A phenylalanine on a helix is the landmark of this site, a large nonpolar ring followed by two glycines and flanked by glutamates. It belongs to the target, an EthD domain-containing protein from Agaricomycetes, and the binder is a nanobody. All structures and changes in binding here come from computation, not experiment.

Target sequence: MAIRVTLLLKRKPGMTRAQFNEYWGTHHARIFTGLKAVRANLVRYNQFHILPEESNCLANVGWRAAPYDGAADFFVEKLEDLLSLFGGEEYQKAAVPDEVQFLDRGSVEVLVGRDQVKYSKETP

Starting nanobody: QVQLVESGGGMVQPGGSLRLSCAASGFTISNSWVSWVRRAPGKGPEWVSSIIGRFGVILYADSVKGRFTISRDNAKNTLYLQMNSLKPEDTALYYCAKEYLFSDPEDWDWGQGTQVTVSS

This is the structural model for those sequences.
Amino acid sequence: MAIRVTLLLKRKPGMTRAQFNEYWGTHHARIFTGLKAVRANLVRYNQFHILPEESNCLANVGWRAAPYDGAADFFVEKLEDLLSLFGGEEYQKAAVPDEVQFLDRGSVEVLVGRDQVKYSKETP
Amino acid sequence: QVQLVESGGGMVQPGGSLRLSCAASGFTISNSWVSWVRRAPGKGPEWVSSIIGRFGVILYADSVKGRFTISRDNAKNTLYLQMNSLKPEDTALYYCAKEYLFSDPEDWDWGQGTQVTVSS
Repeated sequence: MAIRVTLLLKRKPGMTRAQFNEYWGTHHARIFTGLKAVRANLVRYNQFHILPEESNCLANVGWRAAPYDGAADFFVEKLEDLLSLFGGEEYQKAAVPDEVQFLDRGSVEVLVGRDQVKYSKETP
Repeated sequence: QVQLVESGGGMVQPGGSLRLSCAASGFTISNSWVSWVRRAPGKGPEWVSSIIGRFGVILYADSVKGRFTISRDNAKNTLYLQMNSLKPEDTALYYCAKEYLFSDPEDWDWGQGTQVTVSS
């Protein structure tokens, strides 16, 4: 059962949400998933793009929407695999300079856990 | 208060060995992301090696793999770098640092450095 590490993300100051989603979802995703270290260490990589209108709908009826623009999910067999990826030269040289273009790196927060599926609709 | 104090530098001939030490205080090395970074004359900083977290994930720059060994003594809260087969291009001021993944390097906690000089 894979460990999920989720990074909670805020966009770089001065970016619109649309600019963030496009850059993160296309340019950064291509750079990141192209790294050999990603293929060697990650079971799965997922991007959670927050929907601002839907978030506002829930906030208007009393839910507290968390102040993030997205979440990156890294699935690993062991936490050491993720540390090897993030600490490695390939990530540091290729991904970090690209993150500076769209991410408020100083505001990143982390969740570490495992998914426990309690219900899943078989169709669709 | 985080403090890092390097020692063990000196002059050696090519092919020689040195062992650097970094005494840490104000934090626990065994739970932290700690690294050796070097700065050669007229050049920017170059990451050398890291040992990360309680599981001790170890990483090396390609330029030092097979020649340098990072280690730590958790009881003494001290980081080490064993440098073997030294080359003139290893000449640099060697720093130990406590890294923070999503902070700029200028905001990390740095030692003051120890000089390593490799020359005939």

That ring, target Phe86, meets binder Trp33 in CDR1 and Leu101 in CDR3. CDR2 lies along the helix from target Glu80 to Gly87, while binder Phe102 reaches target Leu7, Arg105 and Val108. Each mutant is compared with its parent, the best design so far.

## Mutant 1: F55R+L59V

F55R+L59V is predicted to bind more weakly than the starting design. Binder Arg55 still lies against target Glu80 and adds a salt bridge, while Val59, like the leucine, meets target Ser84 and Gly87. These contacts do not explain the loss, and either substitution could be responsible.

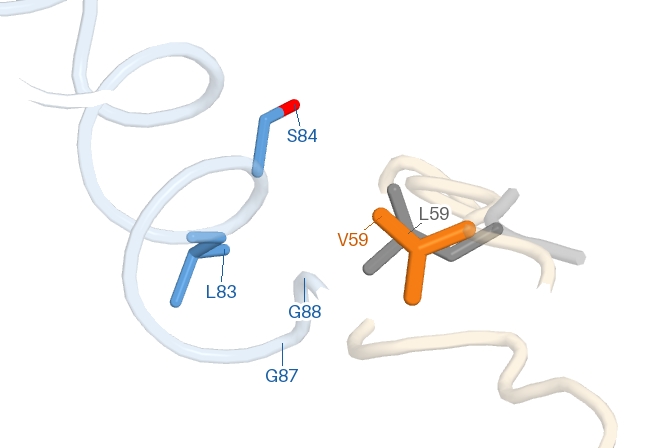
L59V beside target Leu83, Ser84, Gly87 and Gly88, with the old side chain gray, the new one orange and target residues blue. In every panel, a dashed line is a polar contact in that particular model; only those that persist from model to model count as bonds in the text.

## Mutant 2: W33Y+F55S

The calculation strongly disfavors W33Y+F55S. In the parent, Trp33 covers target Phe86 and Gly87, and Phe55 rests on target Glu80. The mutant cannot be placed reliably, perhaps because shrinking both side chains removes too much packing surface.

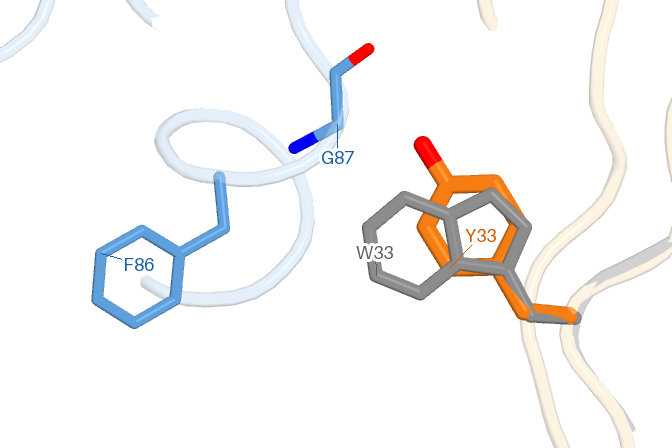
W33Y overlaid on the parent's pose, with target Phe86 and Gly87.

## Mutant 3: F55H+L101V

F55H+L101V comes out behind in the prediction. Binder His55 keeps the contact with target Glu80 and adds a hydrogen bond. Binder Val101 loses the leucine's contact with target Phe86, while its backbone hydrogen-bonds to target Arg105. The new polar contacts may not repay the lost nonpolar surface, but the two effects cannot be separated.

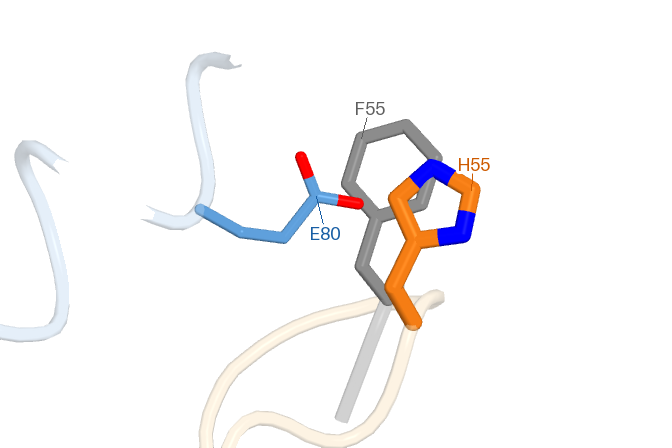
F55H next to target Glu80.

## Mutant 4: W33Y

W33Y alone is far less likely to bind, by the model. The parent's tryptophan lies over target Phe86 and Gly87, whereas tyrosine yields no dependable complex. Glycine leaves the helix backbone exposed, and a broad indole probably covers that flat patch better than a single ring. This substitution could by itself account for mutant 2.

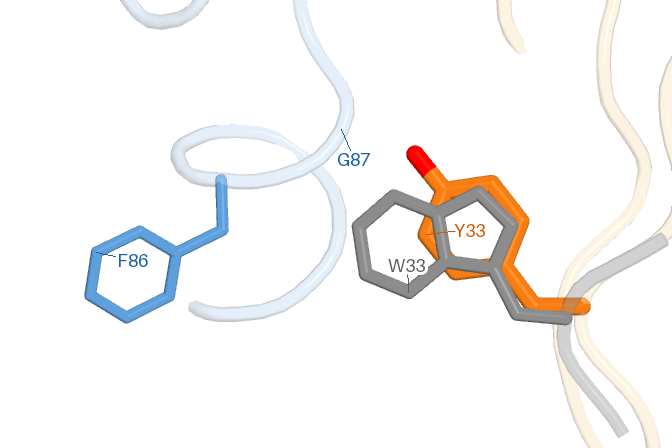
W33Y with target Phe86 and Gly87.

## Mutant 5: F102T

F102T is computed to be highly unfavorable. Binder Phe102 sits against target Leu7, Arg105 and Val108, where two aliphatic side chains and the long arginine offer surfaces suited to a ring. With threonine the nanobody's position becomes uncertain, plausibly because a short, polar side chain cannot span them.

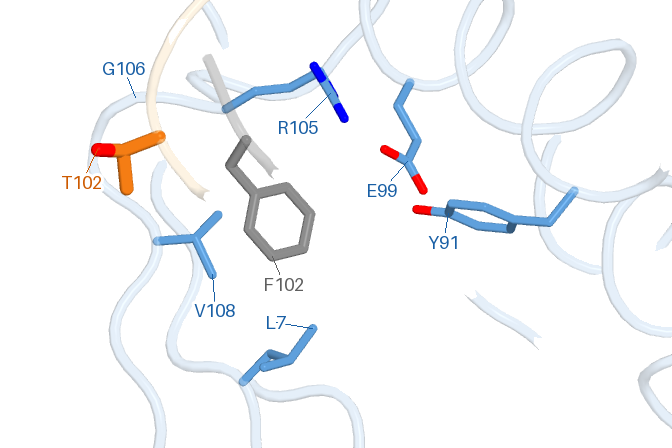
F102T overlaid on the parent's pose, among target residues including Leu7, Arg105 and Val108.

## Mutant 6: W33S+L59S

W33S+L59S falls far behind in the prediction. The parent's Trp33 and Leu59 together cover target Ser84, Phe86 and Gly87, and with two small serines no convincing arrangement emerges. Losing the indole may be enough, so the cost at binder position 59 remains unknown.

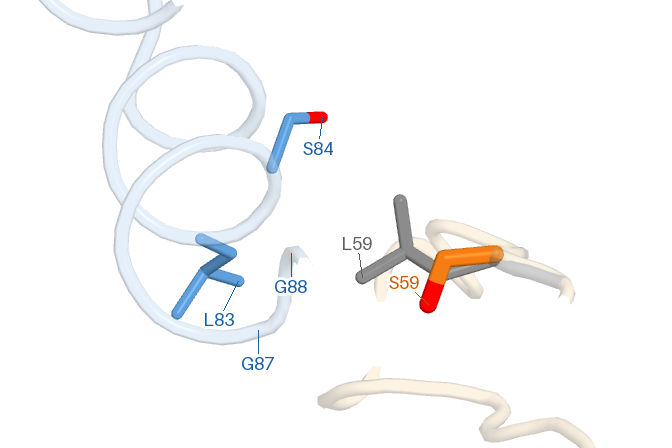
L59S on the parent's pose, near target Leu83, Ser84, Gly87 and Gly88.

## Mutant 7: I52V

Weaker binding is predicted for I52V. Binder Ile52 presses against target Leu83, but valine, one carbon smaller, only grazes it. Both are nonpolar and branched, so reach is the likely difference.

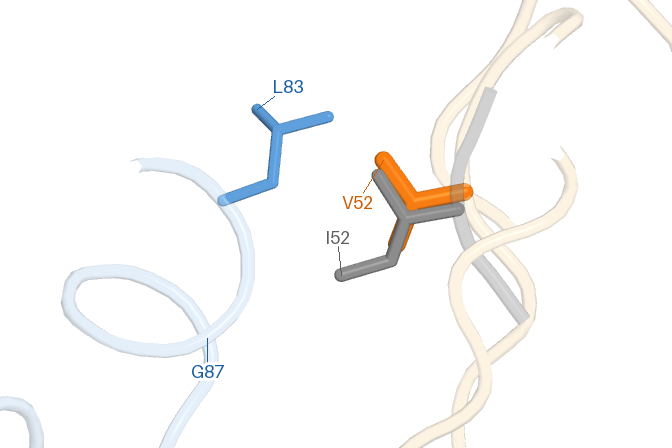
I52V beside target Leu83 and Gly87.

## Mutant 8: F102V

F102V is heavily disfavored by the calculation. Without the ring that meets target Leu7, Arg105 and Val108, the model finds no trustworthy placement. Valine resembles threonine in shape but lacks its hydroxyl, which suggests that being nonpolar is insufficient here and that size or flatness matters.

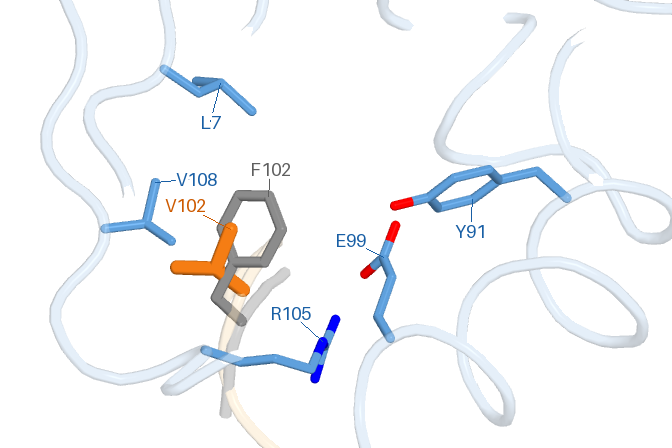
F102V among target Leu7, Tyr91, Glu99, Arg105 and Val108.

## Mutant 9: L101T

L101T leaves predicted binding essentially unchanged. Binder Thr101 gives up the leucine's packing against target Phe86 and gains a backbone hydrogen bond to target Arg105, apparently an even trade. The starting design remains the parent.

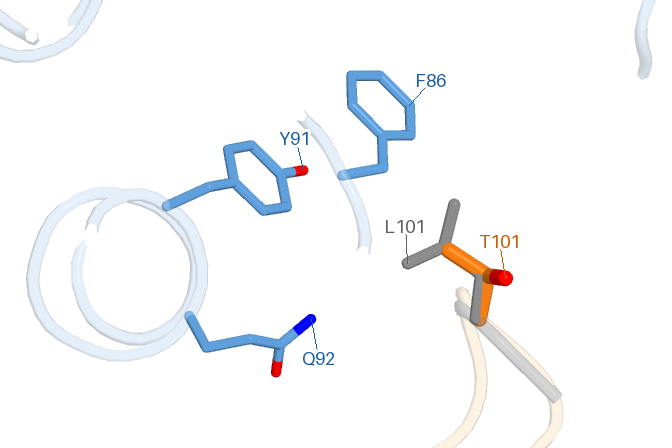
L101T near target Phe86, Tyr91 and Gln92.

## Mutant 10: I29F+L101I

I29F+L101I is predicted to bind more tightly, and both substitutions are carried forward. Binder Ile101 meets target Phe86 as leucine does, while binder position 29 makes no lasting target contact with either side chain. Isoleucine might restrain CDR3, or phenylalanine might support CDR1 from within, but the contacts neither explain the gain nor assign it.

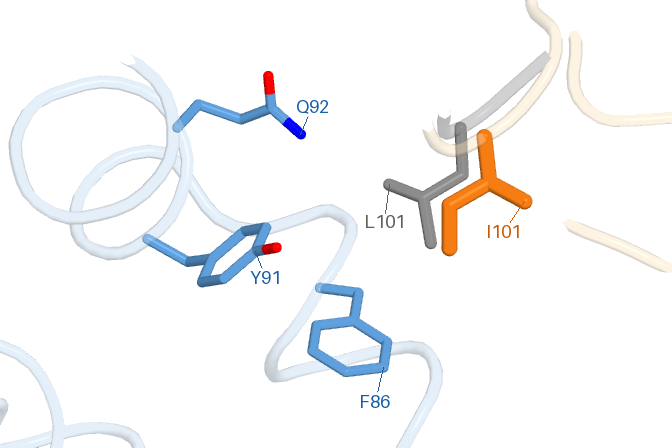
L101I near target Phe86, Tyr91 and Gln92.

## Mutant 11: W33Y+F55H

By the model, W33Y+F55H is much less likely to bind than the new parent. There, binder Trp33 rests on target Gly87 and binder Phe55 on target Glu80, while the mutant has no well-defined binding mode. The result matches W33Y alone, so the lost indole is the probable main cause.

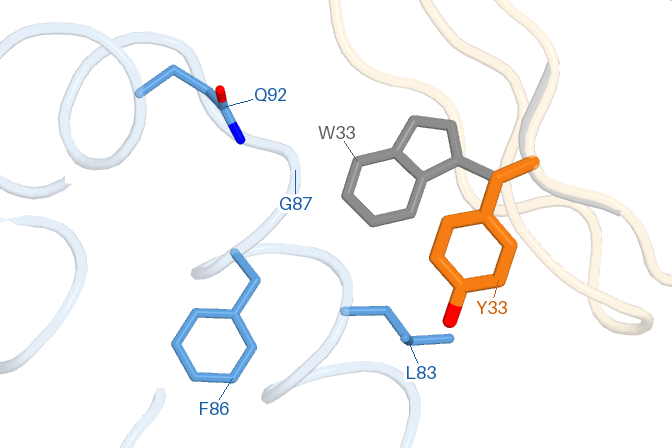
W33Y on the parent's pose, with target Leu83, Phe86, Gly87 and Gln92.

## Mutant 12: E99Q

E99Q is computed to be favorable, and this mutant becomes the parent. Binder Glu99 has no persistent contact with the target, and Gln99 only brushes target Gln92. Glutamine keeps the size but drops the charge, so the gain may reflect a lower cost of shedding water near the interface more than that faint contact.

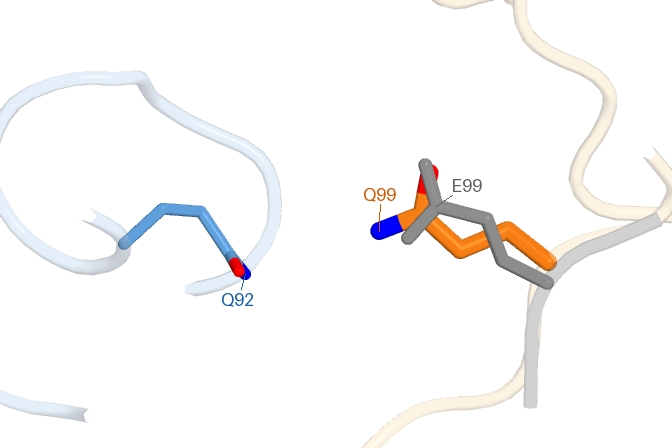
Binder substitution E99Q beside target Gln92.

## Mutant 13: I101Y+F102D

Far weaker binding is predicted for I101Y+F102D. The parent's Ile101 meets target Phe86 and its Phe102 meets target Leu7, Arg105 and Val108, but the mutant's placement is unreliable. Aspartate could in principle pair with the arginine, yet it puts a charge beside nonpolar residues. The missing ring probably suffices to explain the result, leaving the tyrosine's effect open.

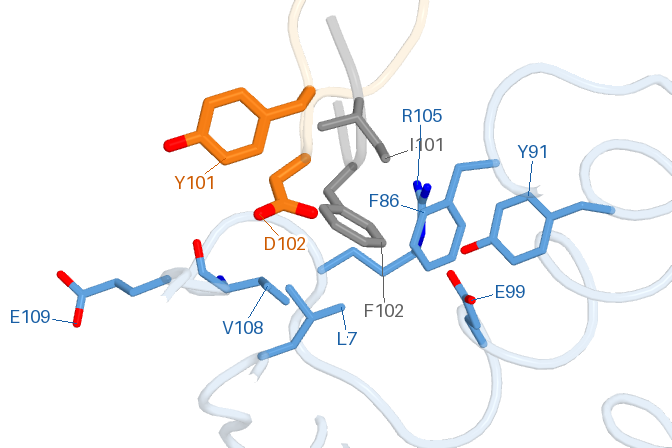
I101Y+F102D overlaid on the parent's pose, with target residues including Leu7, Phe86, Arg105 and Val108.

## Mutant 14: F55G

The calculation disfavors F55G. In this parent, Phe55 lies against target Leu79 and Glu80, whereas glycine scarcely reaches Glu80 and loses Leu79. The ring seems to supply useful packing, although glycine may also loosen the loop.

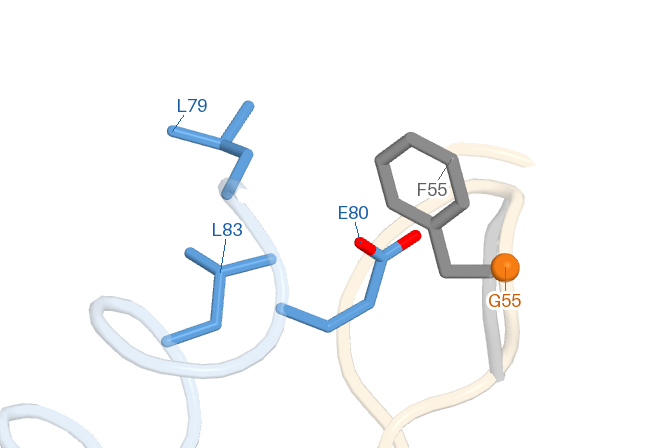
F55G with target Leu79, Glu80 and Leu83.

## Mutant 15: Q99L+F102L

Q99L+F102L comes out far behind in the prediction. Binder Leu99 loses the light contact with target Gln92, and binder Leu102 keeps target Val108 but no longer reaches Leu7 or Arg105. That reduced coverage fits the other replacements of Phe102, though Q99L may share the cost.

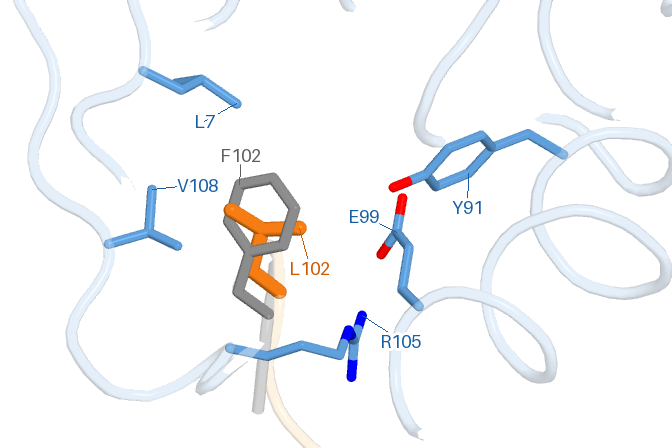
F102L among target Leu7, Tyr91, Glu99, Arg105 and Val108.

## What the target wants

The best design is mutant 12, carrying I29F+E99Q+L101I. It is predicted to bind much more tightly than the start, with moderate confidence in the modelled interface.

Final nanobody: QVQLVESGGGMVQPGGSLRLSCAASGFTFSNSWVSWVRRAPGKGPEWVSSIIGRFGVILYADSVKGRFTISRDNAKNTLYLQMNSLKPEDTALYYCAKQYIFSDPEDWDWGQGTQVTVSS

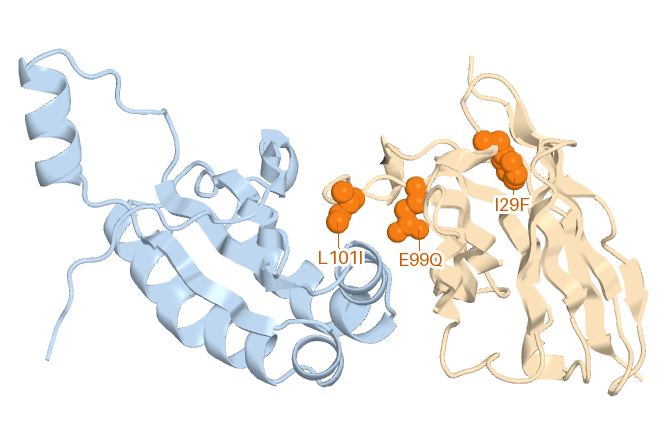
The final complex, with the target pale blue, the binder pale orange and the side chains of I29F+E99Q+L101I as orange spheres.

The predictions favor two aromatic anchors on the binder: Trp33 over target Gly87, and Phe102 against target Leu7, Arg105 and Val108. Every mutant that replaces either suffers a large computed loss. In CDR2, they favor the full reach of Ile52 toward target Leu83 and the ring of Phe55 against target Leu79 and Glu80. Binder Val57 and Leu59 extend this surface, and framework Trp47 and Asp62 meet target Glu89, the aspartate through a backbone hydrogen bond despite their like charges. None of these four is tested alone.

Binder position 101 is more tolerant: threonine is neutral, and isoleucine is favored when introduced with Phe29. At binder position 99, glutamine is preferred to glutamate. Overall, the predictions favor broad nonpolar coverage and argue against shrinking the anchors or trimming CDR2, even in mutants that gain a salt bridge or hydrogen bond to target Glu80.